# Side-chain changes at a nanobody interface with glutathione transferase

The target is a glutathione transferase from *Caenorhabditis*.

Target sequence: MTKYRLHYFNARGYAEASRAMFHMAGVEFEDVRYEIDDWIKEENTLKNEMPFGQMPVLEVDGEKIPQSVAIARFVANQLGFAGQTPVEKAWADAFTDLYKDFLIDMKPWAMIAFGYPGAAGDRDELKKTSLDPAKEKYFKLLSKRLEKSKSGFLLDSGISFPDLFFFETTTSLIELEKGFLGTDFPVVNAYFKRIAEHPKLKPYLETRPYSSK

Starting nanobody, numbered sequentially along the chain: EVQLQASGGGFVQPGGSLRLSCAASGYDVSLWTNGWFRQAPGKEREFVSAISSSPDGKTYYADSVKGRFTISRDNSKNTVYLQMNSLRAEDTATYYCAPIVIDLFGGSADVYFYWGQGTQVTVSS

Co-folded model of the target and the binder:
Amino acid sequence: MTKYRLHYFNARGYAEASRAMFHMAGVEFEDVRYEIDDWIKEENTLKNEMPFGQMPVLEVDGEKIPQSVAIARFVANQLGFAGQTPVEKAWADAFTDLYKDFLIDMKPWAMIAFGYPGAAGDRDELKKTSLDPAKEKYFKLLSKRLEKSKSGFLLDSGISFPDLFFFETTTSLIELEKGFLGTDFPVVNAYFKRIAEHPKLKPYLETRPYSSK
Amino acid sequence: EVQLQASGGGFVQPGGSLRLSCAASGYDVSLWTNGWFRQAPGKEREFVSAISSSPDGKTYYADSVKGRFTISRDNSKNTVYLQMNSLRAEDTATYYCAPIVIDLFGGSADVYFYWGQGTQVTVSS
């Protein structure tokens, strides 16, 4: 039996898509969650044991895989959340790269909203120049795909790991920016509700540890 | 621009007390975990204490200082403090304060420290 250990902070963040897939498949894994003090006290030891000095890291029978998207792609392929054909798998990667582009475009606002040291600018101005244009661009692309989707998800074969990345980040954005979803993208709003109500995912969402960010 | 000014160091006899201050600008100390670290000559920098950004302000201590040191913060002054009591010779070091930042951009989380200038604490008879 393959032994999985997923290492991340005690937060949803970049580990949450992979955690969700394990739960959706009913596959056992060790969900190793670090508090910041664990990391501070063990700094040289913990960082040195991570292949790139970063989290998340997935152990597969002791083999350590770094990078959140690489981990999620590996887990998704093992558990059936990565599409079925080579072309569909390529589209899963394309949507995940689109998700990463969304993160990049909203970064100036996100740095202020999270209160990062050295972040500069006015939050309301950066919402207008960074967050809102990113939402407009990427939710329009999501809407266009979802209007043609046979499954109601990004891939016609069903829910996949890019859906879970978009879902997690949007959950965080709703918490940070009141009214974030709005009404301009009803297809996307219905899509996020569809993910939240997915019969394999909903039990996990109702029982998962609380995380404010 | 982030600036951190650690102060309050000096010479003290064993059993004495010192209070270190770290005045921060360019970020809000209440939004990030803030830590104190120290480095003695010829040794690696080591963790001393931290205070969480959580509303409860949960505090953490290295075993070597637990019960003797107390970390605190004053959000109105944007300042973190380290009260050091019952000082020992082995507490001699340069002390540094730093916010502990979890960088979430780029698809992975990395822990990043923003180091300021240190303040020397010397405990000698």
């Amino acid at each position: 039996m393959t032994k999985y250990r997923l290492h991340y902070f005690n937060a949803r963040g970049y580990a949450e898509a992979s955690r969700a897939m394990f739960h959706m498949a009913g596959v056992e894994f060790e969900d190793v969650r670090y508090e910041i003090d664990d990391w501070i006290k063990e700094e040289n030891t913990l960082k040195n044991e991570m292949p790139f000095g970063q989290m998340p890291v997935l152990e597969v029978d002791g083999e350590k895989i770094p990078q959140s998207v690489a981990i999620a792609r590996f887990v998704a392929n093992q558990l059936g959340f990565a599409g079925q054909t080579p072309v569909e798998k390529a589209w899963a990667d394309a949507f995940t790269d689109l998700y990463k582009d969304f993160l990049i475009d909203m970064k100036p606002w996100a740095m202020i909203a999270f209160g990062y040291p050295g972040a500069a600018g006015d939050r309301d101005e950066l919402k207008k120049t960074s967050l809102d244009p990113a939402k407009e661009k990427y939710f329009k692309l999501l809407s266009k795909r979802l209007e043609k989707s046979k499954s109601g998800f990004l891939l016609d074969s069903g829910i996949s790991f890019p859906d879970l990345f978009f879902f997690e980040t949007t959950t965080s954005l709703i918490e940070l920016e009141k009214g974030f979803l709005g009404t301009d993208f009803p297809v996307v709003n219905a899509y996020f509700k569809r993910i939240a109500e997915h019969p394999k995912l909903k039990p996990y969402l109702e029982t998962r540890p609380y995380s404010s960010k | 621009e982030v600036q951190l000014q650690a102060s309050g160091g000096g010479f003290v006899q064993p059993g004495g007390s010192l209070r270190l201050s770290c005045a921060a600008s360019g970020y809000d100390v209440s939004l990030w975990t803030n830590g104190w670290f120290r480095q003695a000559p010829g040794k690696e920098r080591e963790f001393v204490s931290a205070i969480s950004s959580s509303p409860d302000g949960k505090t953490y201590y290295a075993d070597s200082v637990k019960g003797r040191f107390t970390i605190s913060r004053d959000n109105s002054k944007n300042t973190v403090y380290l009260q050091m009591n019952s000082l020992r010779a082995e507490d001699t070091a340069t002390y540094y304060c730093a916010p502990i930042v979890i960088d979430l951009f780029g698809g992975s989380a990395d822990v990043y420290f923003y180091w300021g200038q240190g303040t020397q604490v010397t405990v000698s008879s």

All structures and binding effects described here are computed estimates that only experiments could confirm.

## CDR1 and the later part of CDR3

The first candidate, D28T+A109S+V111I, is expected to leave affinity about unchanged, and the starting design remains the parent. Binder S109 adds a hydrogen bond to target Y8, I111 covers target F9 and W39 as valine did, and T28 only grazes target G115. The added bond brings no evident net benefit in this combination.

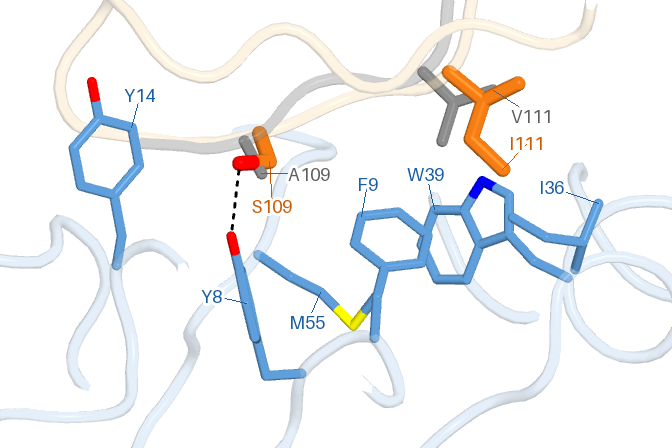
A109S and V111I near target Y8, F9, W39 and M55, with old side chains in gray, new ones in orange and target residues in blue. The close-ups each come from a single predicted structure, whose polar contacts are dashed; the text goes by what most predictions agree on, which may be fewer bonds.

W32Y, in CDR1, is predicted to impair binding and is dropped. The parent's tryptophan lies against target G115, Y116 and P117 and hydrogen-bonds to the G115 backbone. The tyrosine candidate cannot be placed reliably, so its contacts are unknown.

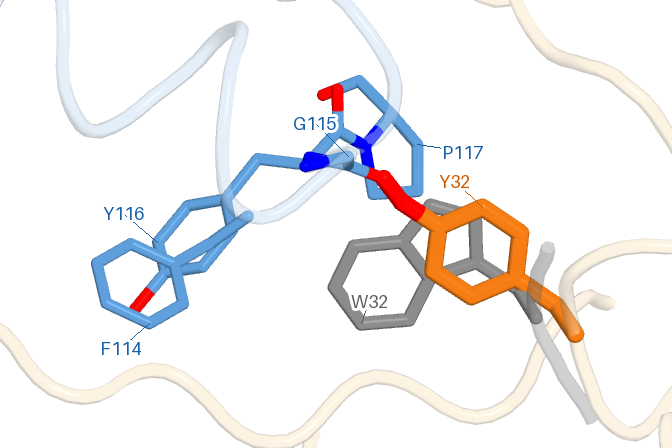
W32Y beside target F114, G115, Y116 and P117.

With Y27R+D110W+V111P, the modelled interface improves, and this candidate becomes the parent. Binder position 110 trades a salt bridge with target K47 for broad contact with F9, E43, L46, K47, Q54 and M55, including a hydrogen bond to E43. Binder P111 stays against target F9 and W39, while position 27 shifts from target P117 to G115. The large indole plausibly fills space that aspartate leaves open, although its contribution is not isolated.

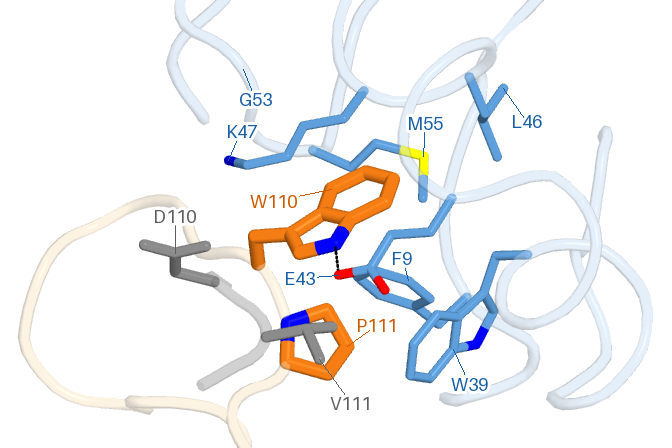
D110W and V111P among target F9, W39, E43, L46, K47 and M55.

## CDR3 near target Y14 and Y116

F105Y is expected to reduce affinity sharply, so the parent stands. The binder's phenylalanine sits against target K107, A110, M111 and Y116, whereas tyrosine leaves these for Y14 and F114. The largely nonpolar site may have no room or partner for a hydroxyl.

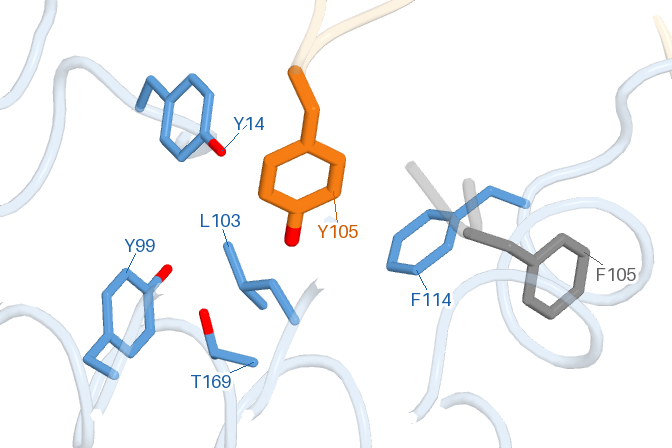
F105Y near target Y14, L103 and F114, with the parent superimposed on the new pose.

Y112F makes the binder much less likely to bind, by the model, and is rejected. Binder Y112 only brushes target Y116, and its replacement meets P117. Binder W32 also loses its hydrogen bonds to the backbone of target F114 and G115, but the local contacts do not explain why removing a hydroxyl costs so much.

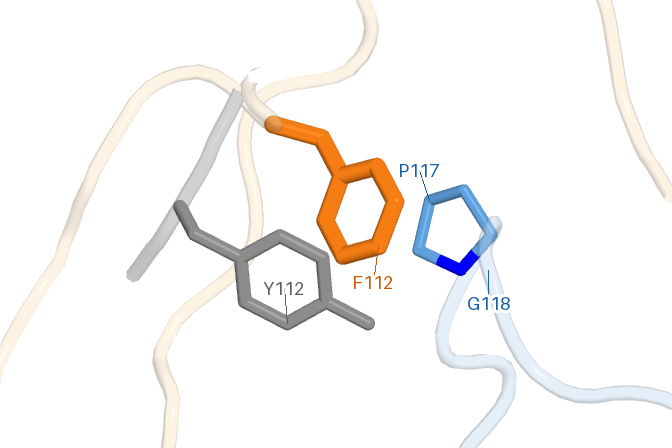
Y112F near target P117 and G118, with the parent superimposed on the new pose.

Under D103T, the modelled interface deteriorates markedly, and aspartate is retained. A backbone hydrogen bond from binder position 103 to target Y14 gives way to contact with Y116, and binder L31 loses its hold on target F114 and K213. Because the original bond uses the main chain, aspartate may act by supporting the loop's shape.

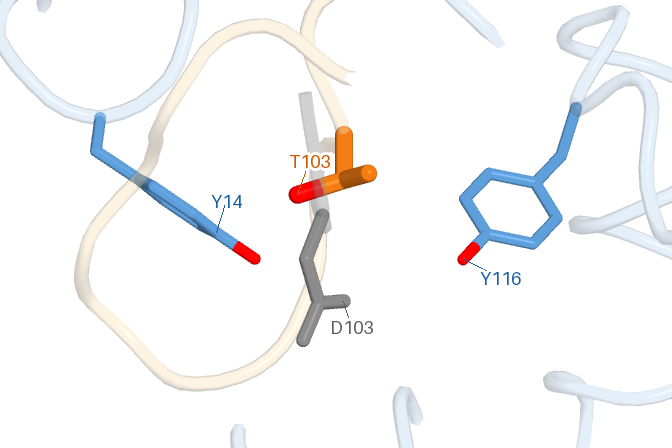
D103T beside target Y14 and Y116.

I102V+L104Y+A109Y is predicted to impair binding severely and is set aside. Binder V102 still meets target F9 but lacks isoleucine's backbone hydrogen bond to Y116. Binder Y104 leaves target F114 for A11 and G13, and Y109 contacts target F9, Q54 and M55 while losing the main-chain pairing with M55. The added rings may push the loop away from its backbone partners.

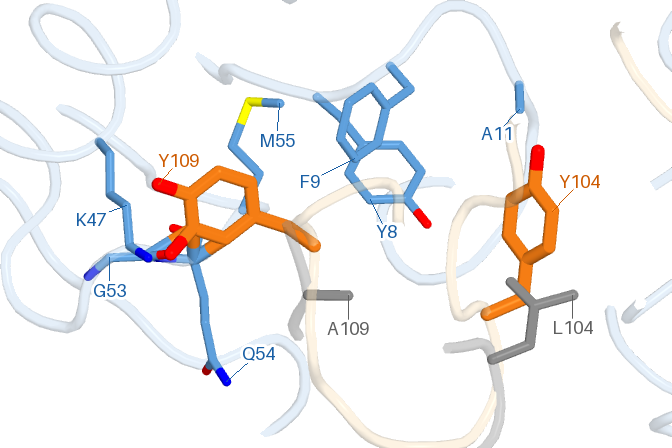
L104Y and A109Y among target Y8, F9, A11, Q54 and M55.

## The surface around target I36 and W39

T33S, in CDR1, is expected to enhance affinity and is carried into the new parent. Threonine rests against target I36, which serine scarcely reaches. Elsewhere, binder V2 gains contact with target Y116 and binder W110 with target W39, while binder L104 and G107 lose backbone bonds to target Y14. Removing the methyl may let the binder settle differently, but the contacts offer no clear explanation.

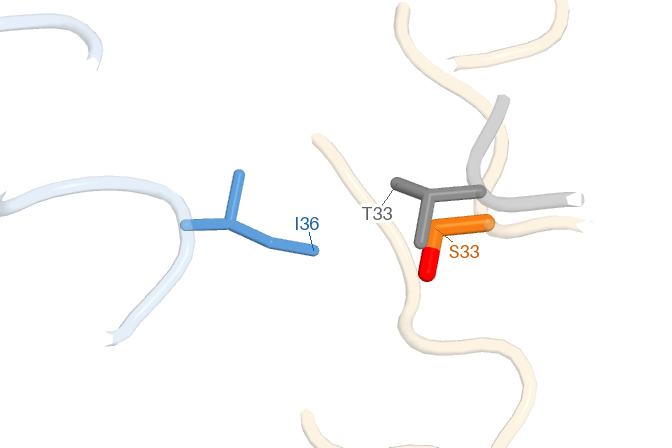
T33S beside target I36.

The modelled interface deteriorates substantially with L31I+W110F+F113Y, which is not kept. Binder F110 reaches only target E43 and K47, without tryptophan's hydrogen bond, and Y113 gives up phenylalanine's contact with target W39 and I40. Binder I31 keeps the backbone bond to target K213 and adds contact with F114. Thinner aromatic coverage is a plausible cause, though the changes cannot be separated.

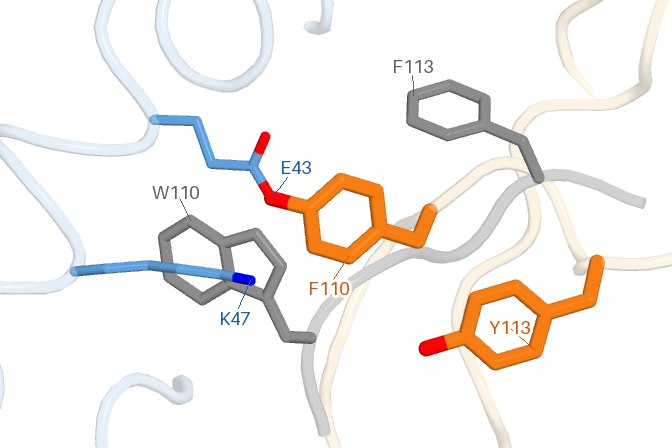
W110F and F113Y with target E43 and K47, the parent superimposed on the new pose.

R27Y+K58R+W110D is far less likely to bind, by the model, and the parent stays. Binder Y27 returns from target G115 to P117, and R58 loses lysine's faint contact with target E35. Binder D110 restores the salt bridge to target K47 but otherwise touches only Q54. This suggests that the charge pair is a poor substitute for the indole's broad coverage.

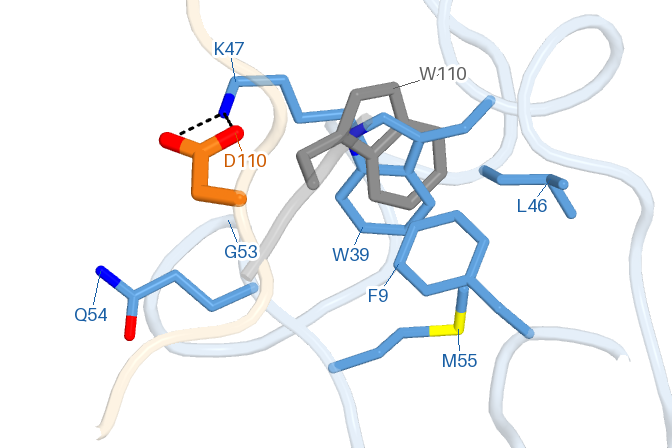
W110D among target F9, W39, L46, K47, Q54 and M55.

I100A is expected to reduce affinity greatly and is not adopted here. Binder I100 contacts target I36 and W39, whereas alanine contacts I36 and I40. Binder V2, R27 and L31 also lose contacts, so in this background the shorter side chain seems to unsettle the wider fit.

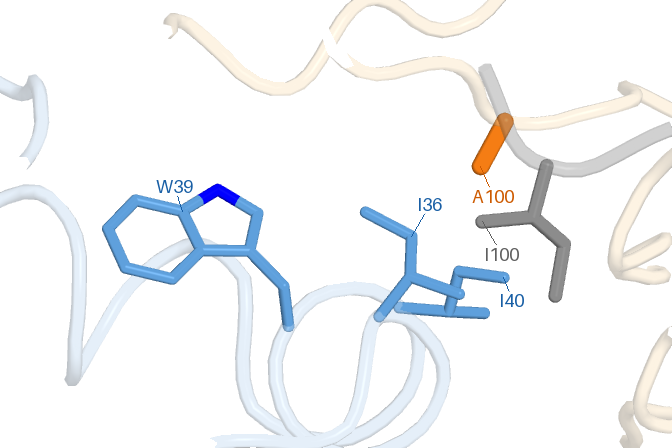
I100A beside target I36, W39 and I40.

## The target loop from F114 to G118

D103Y+L104F+Y114F is predicted to impair binding heavily and is discarded. Like threonine before it, binder Y103 touches target Y116 and lacks the backbone bond to Y14. Binder F104 moves from target K213 to Y14 and F114, while the ring at binder position 114 stays on target P117. Replacing D103 may again disturb the loop, but the other changes could contribute.

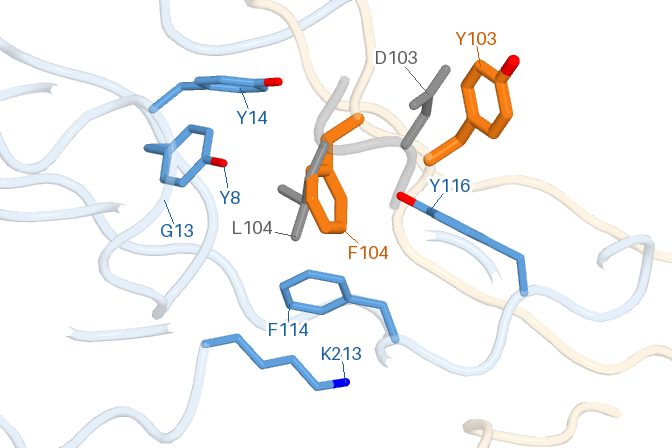
L104F and D103Y near target Y14, F114, Y116 and K213.

D28T alone leaves predicted binding essentially level, so the parent is unchanged. Aspartate has no stable partner, while threonine hydrogen-bonds to the target G115 backbone and touches P117. Neighbouring binder R27 loses its contact with target G115, which may help offset the gain.

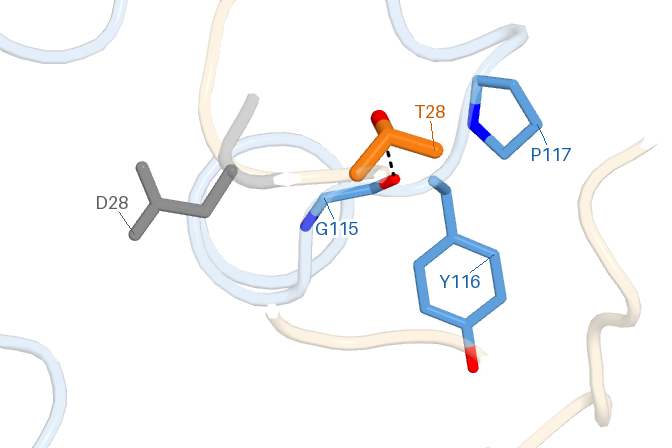
D28T beside target G115, Y116 and P117, with the parent superimposed on the new pose.

S108Y+Y112F+Y114A is expected to reduce affinity steeply and goes no further. In the parent, binder S108 hydrogen-bonds to target Q54 and Q67, Y112 skims target Y116, and Y114 covers target P117. No dependable binding arrangement emerges for the candidate, and since Y112F was already unfavorable alone, the other changes cannot be judged.

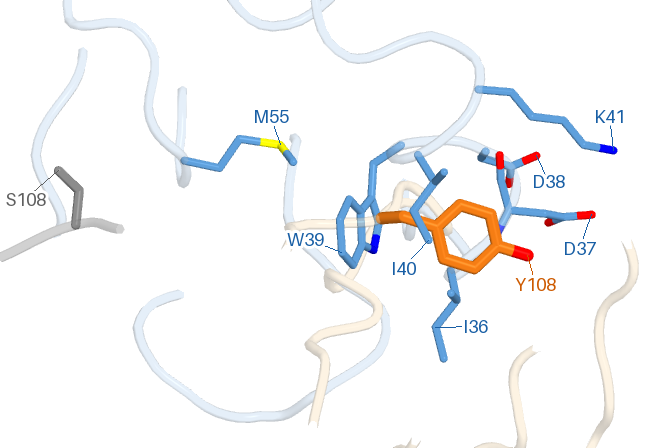
S108Y with target I36, W39, I40 and M55, the candidate superimposed on the parent's pose.

With W32F, the modelled interface deteriorates sharply, and tryptophan stays. Binder W32 hydrogen-bonds to the backbone of target F114 and G115 and lies against Y116 and K213; phenylalanine merely contacts G115. Together with W32Y, this suggests that the site needs the indole's size and the placement of its NH donor.

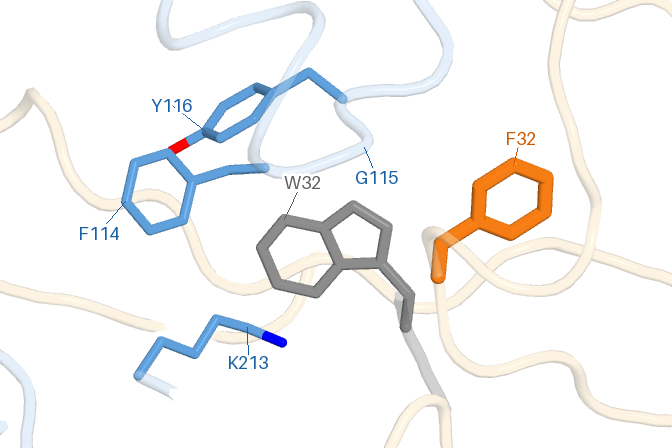
W32F among target F114, G115, Y116 and K213.

## CDR3 and its neighbouring loops

D28T+I100A+I102Y is predicted to improve binding and becomes the parent. Binder Y102 keeps isoleucine's contact with target F9 and backbone bond to Y116, and also reaches K213. Binder T28 bonds to the target G115 backbone, and A100 now retains both target I36 and W39. In the same parent, D28T alone was neutral and I100A alone strongly unfavorable. Tyrosine may therefore supply the gain or help accommodate alanine, but it is never tested alone.

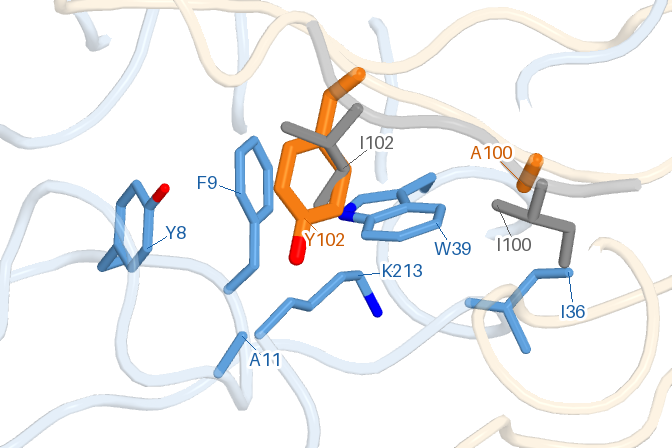
I102Y and I100A among target Y8, F9, I36, W39 and K213.

A50Q+F105G+Y114H is much less likely to bind, by the model, and is not retained. The binder adopts a different pose, with position 50 leaving target I36 to hydrogen-bond to the E175 backbone. Binder G105 only skirts target L181, and H114 loses tyrosine's contact with target P117 and G118. Removing the F105 ring may release an anchor, though all the changes could matter.

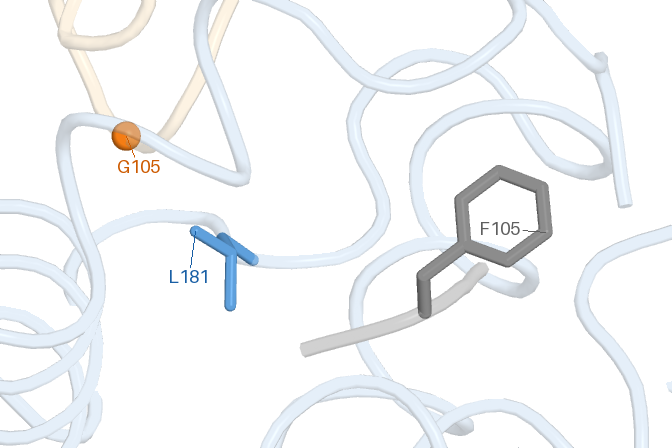
F105G near target L181, with the parent superimposed on the new pose.

Y102W+F105L+A109Q is expected to reduce affinity considerably, and the parent is kept. The changes alter the binder residues that meet target F9 and K213, occupy the site by target M111, and pair with the target M55 backbone. The candidate's placement is too uncertain to assign new contacts or a single cause.

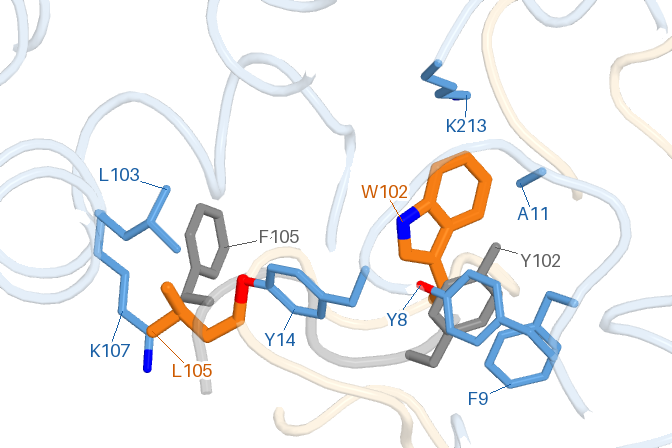
F105L and Y102W among target F9, Y14, L103, K107 and K213.

## The resulting interface

The best design overall carries Y27R+D28T+T33S+I100A+I102Y+D110W+V111P. It is predicted to bind far better than the starting nanobody, and its interface is modelled with confidence.

Final sequence: EVQLQASGGGFVQPGGSLRLSCAASGRTVSLWSNGWFRQAPGKEREFVSAISSSPDGKTYYADSVKGRFTISRDNSKNTVYLQMNSLRAEDTATYYCAPAVYDLFGGSAWPYFYWGQGTQVTVSS

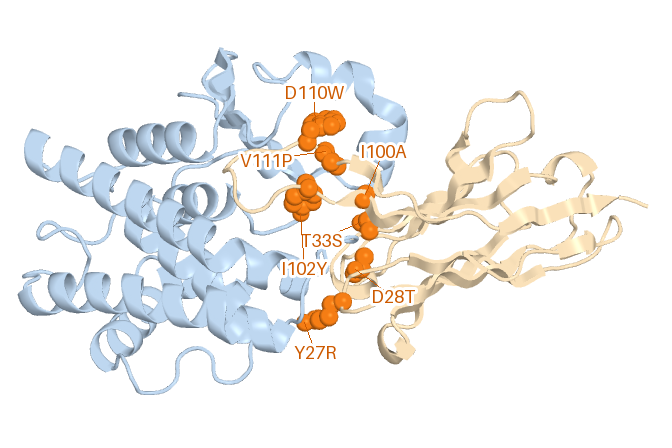
The whole final complex, with the target in pale blue, the binder in pale orange and side chains that differ from the start as orange spheres.

The predictions favor an interface carried mainly by CDR3 and CDR1, with specific aromatic side chains at several binder positions. Single changes support tryptophan at 32, against the target loop around F114 to Y116, and phenylalanine at 105, against target K107, A110, M111 and Y116. Evidence from combined changes favors tryptophan at 110, spread over target E43, L46, K47, Q54 and M55, and tyrosine at 102, between target F9 and K213.

Around these, the model favors a CDR3 that keeps its backbone hydrogen bonds to target Y14, M55, S68 and Y116. The best design does so with binder L104, G107 and a small A109, while P111 and F113 provide nonpolar cover for target F9, I36, W39 and I40. Binder D103 and Y112 are worth preserving despite their limited direct contact, and serine is preferred to threonine at 33.

The predictions argue against smaller rings at binder position 32, a hydroxyl on the ring at 105 and, less directly, aspartate or phenylalanine at 110 or added bulk at 104 and 109. They support alanine at 100 only in the company of T28 and Y102, and they give little reason to add a hydrogen bond or salt bridge at the expense of the surrounding fit.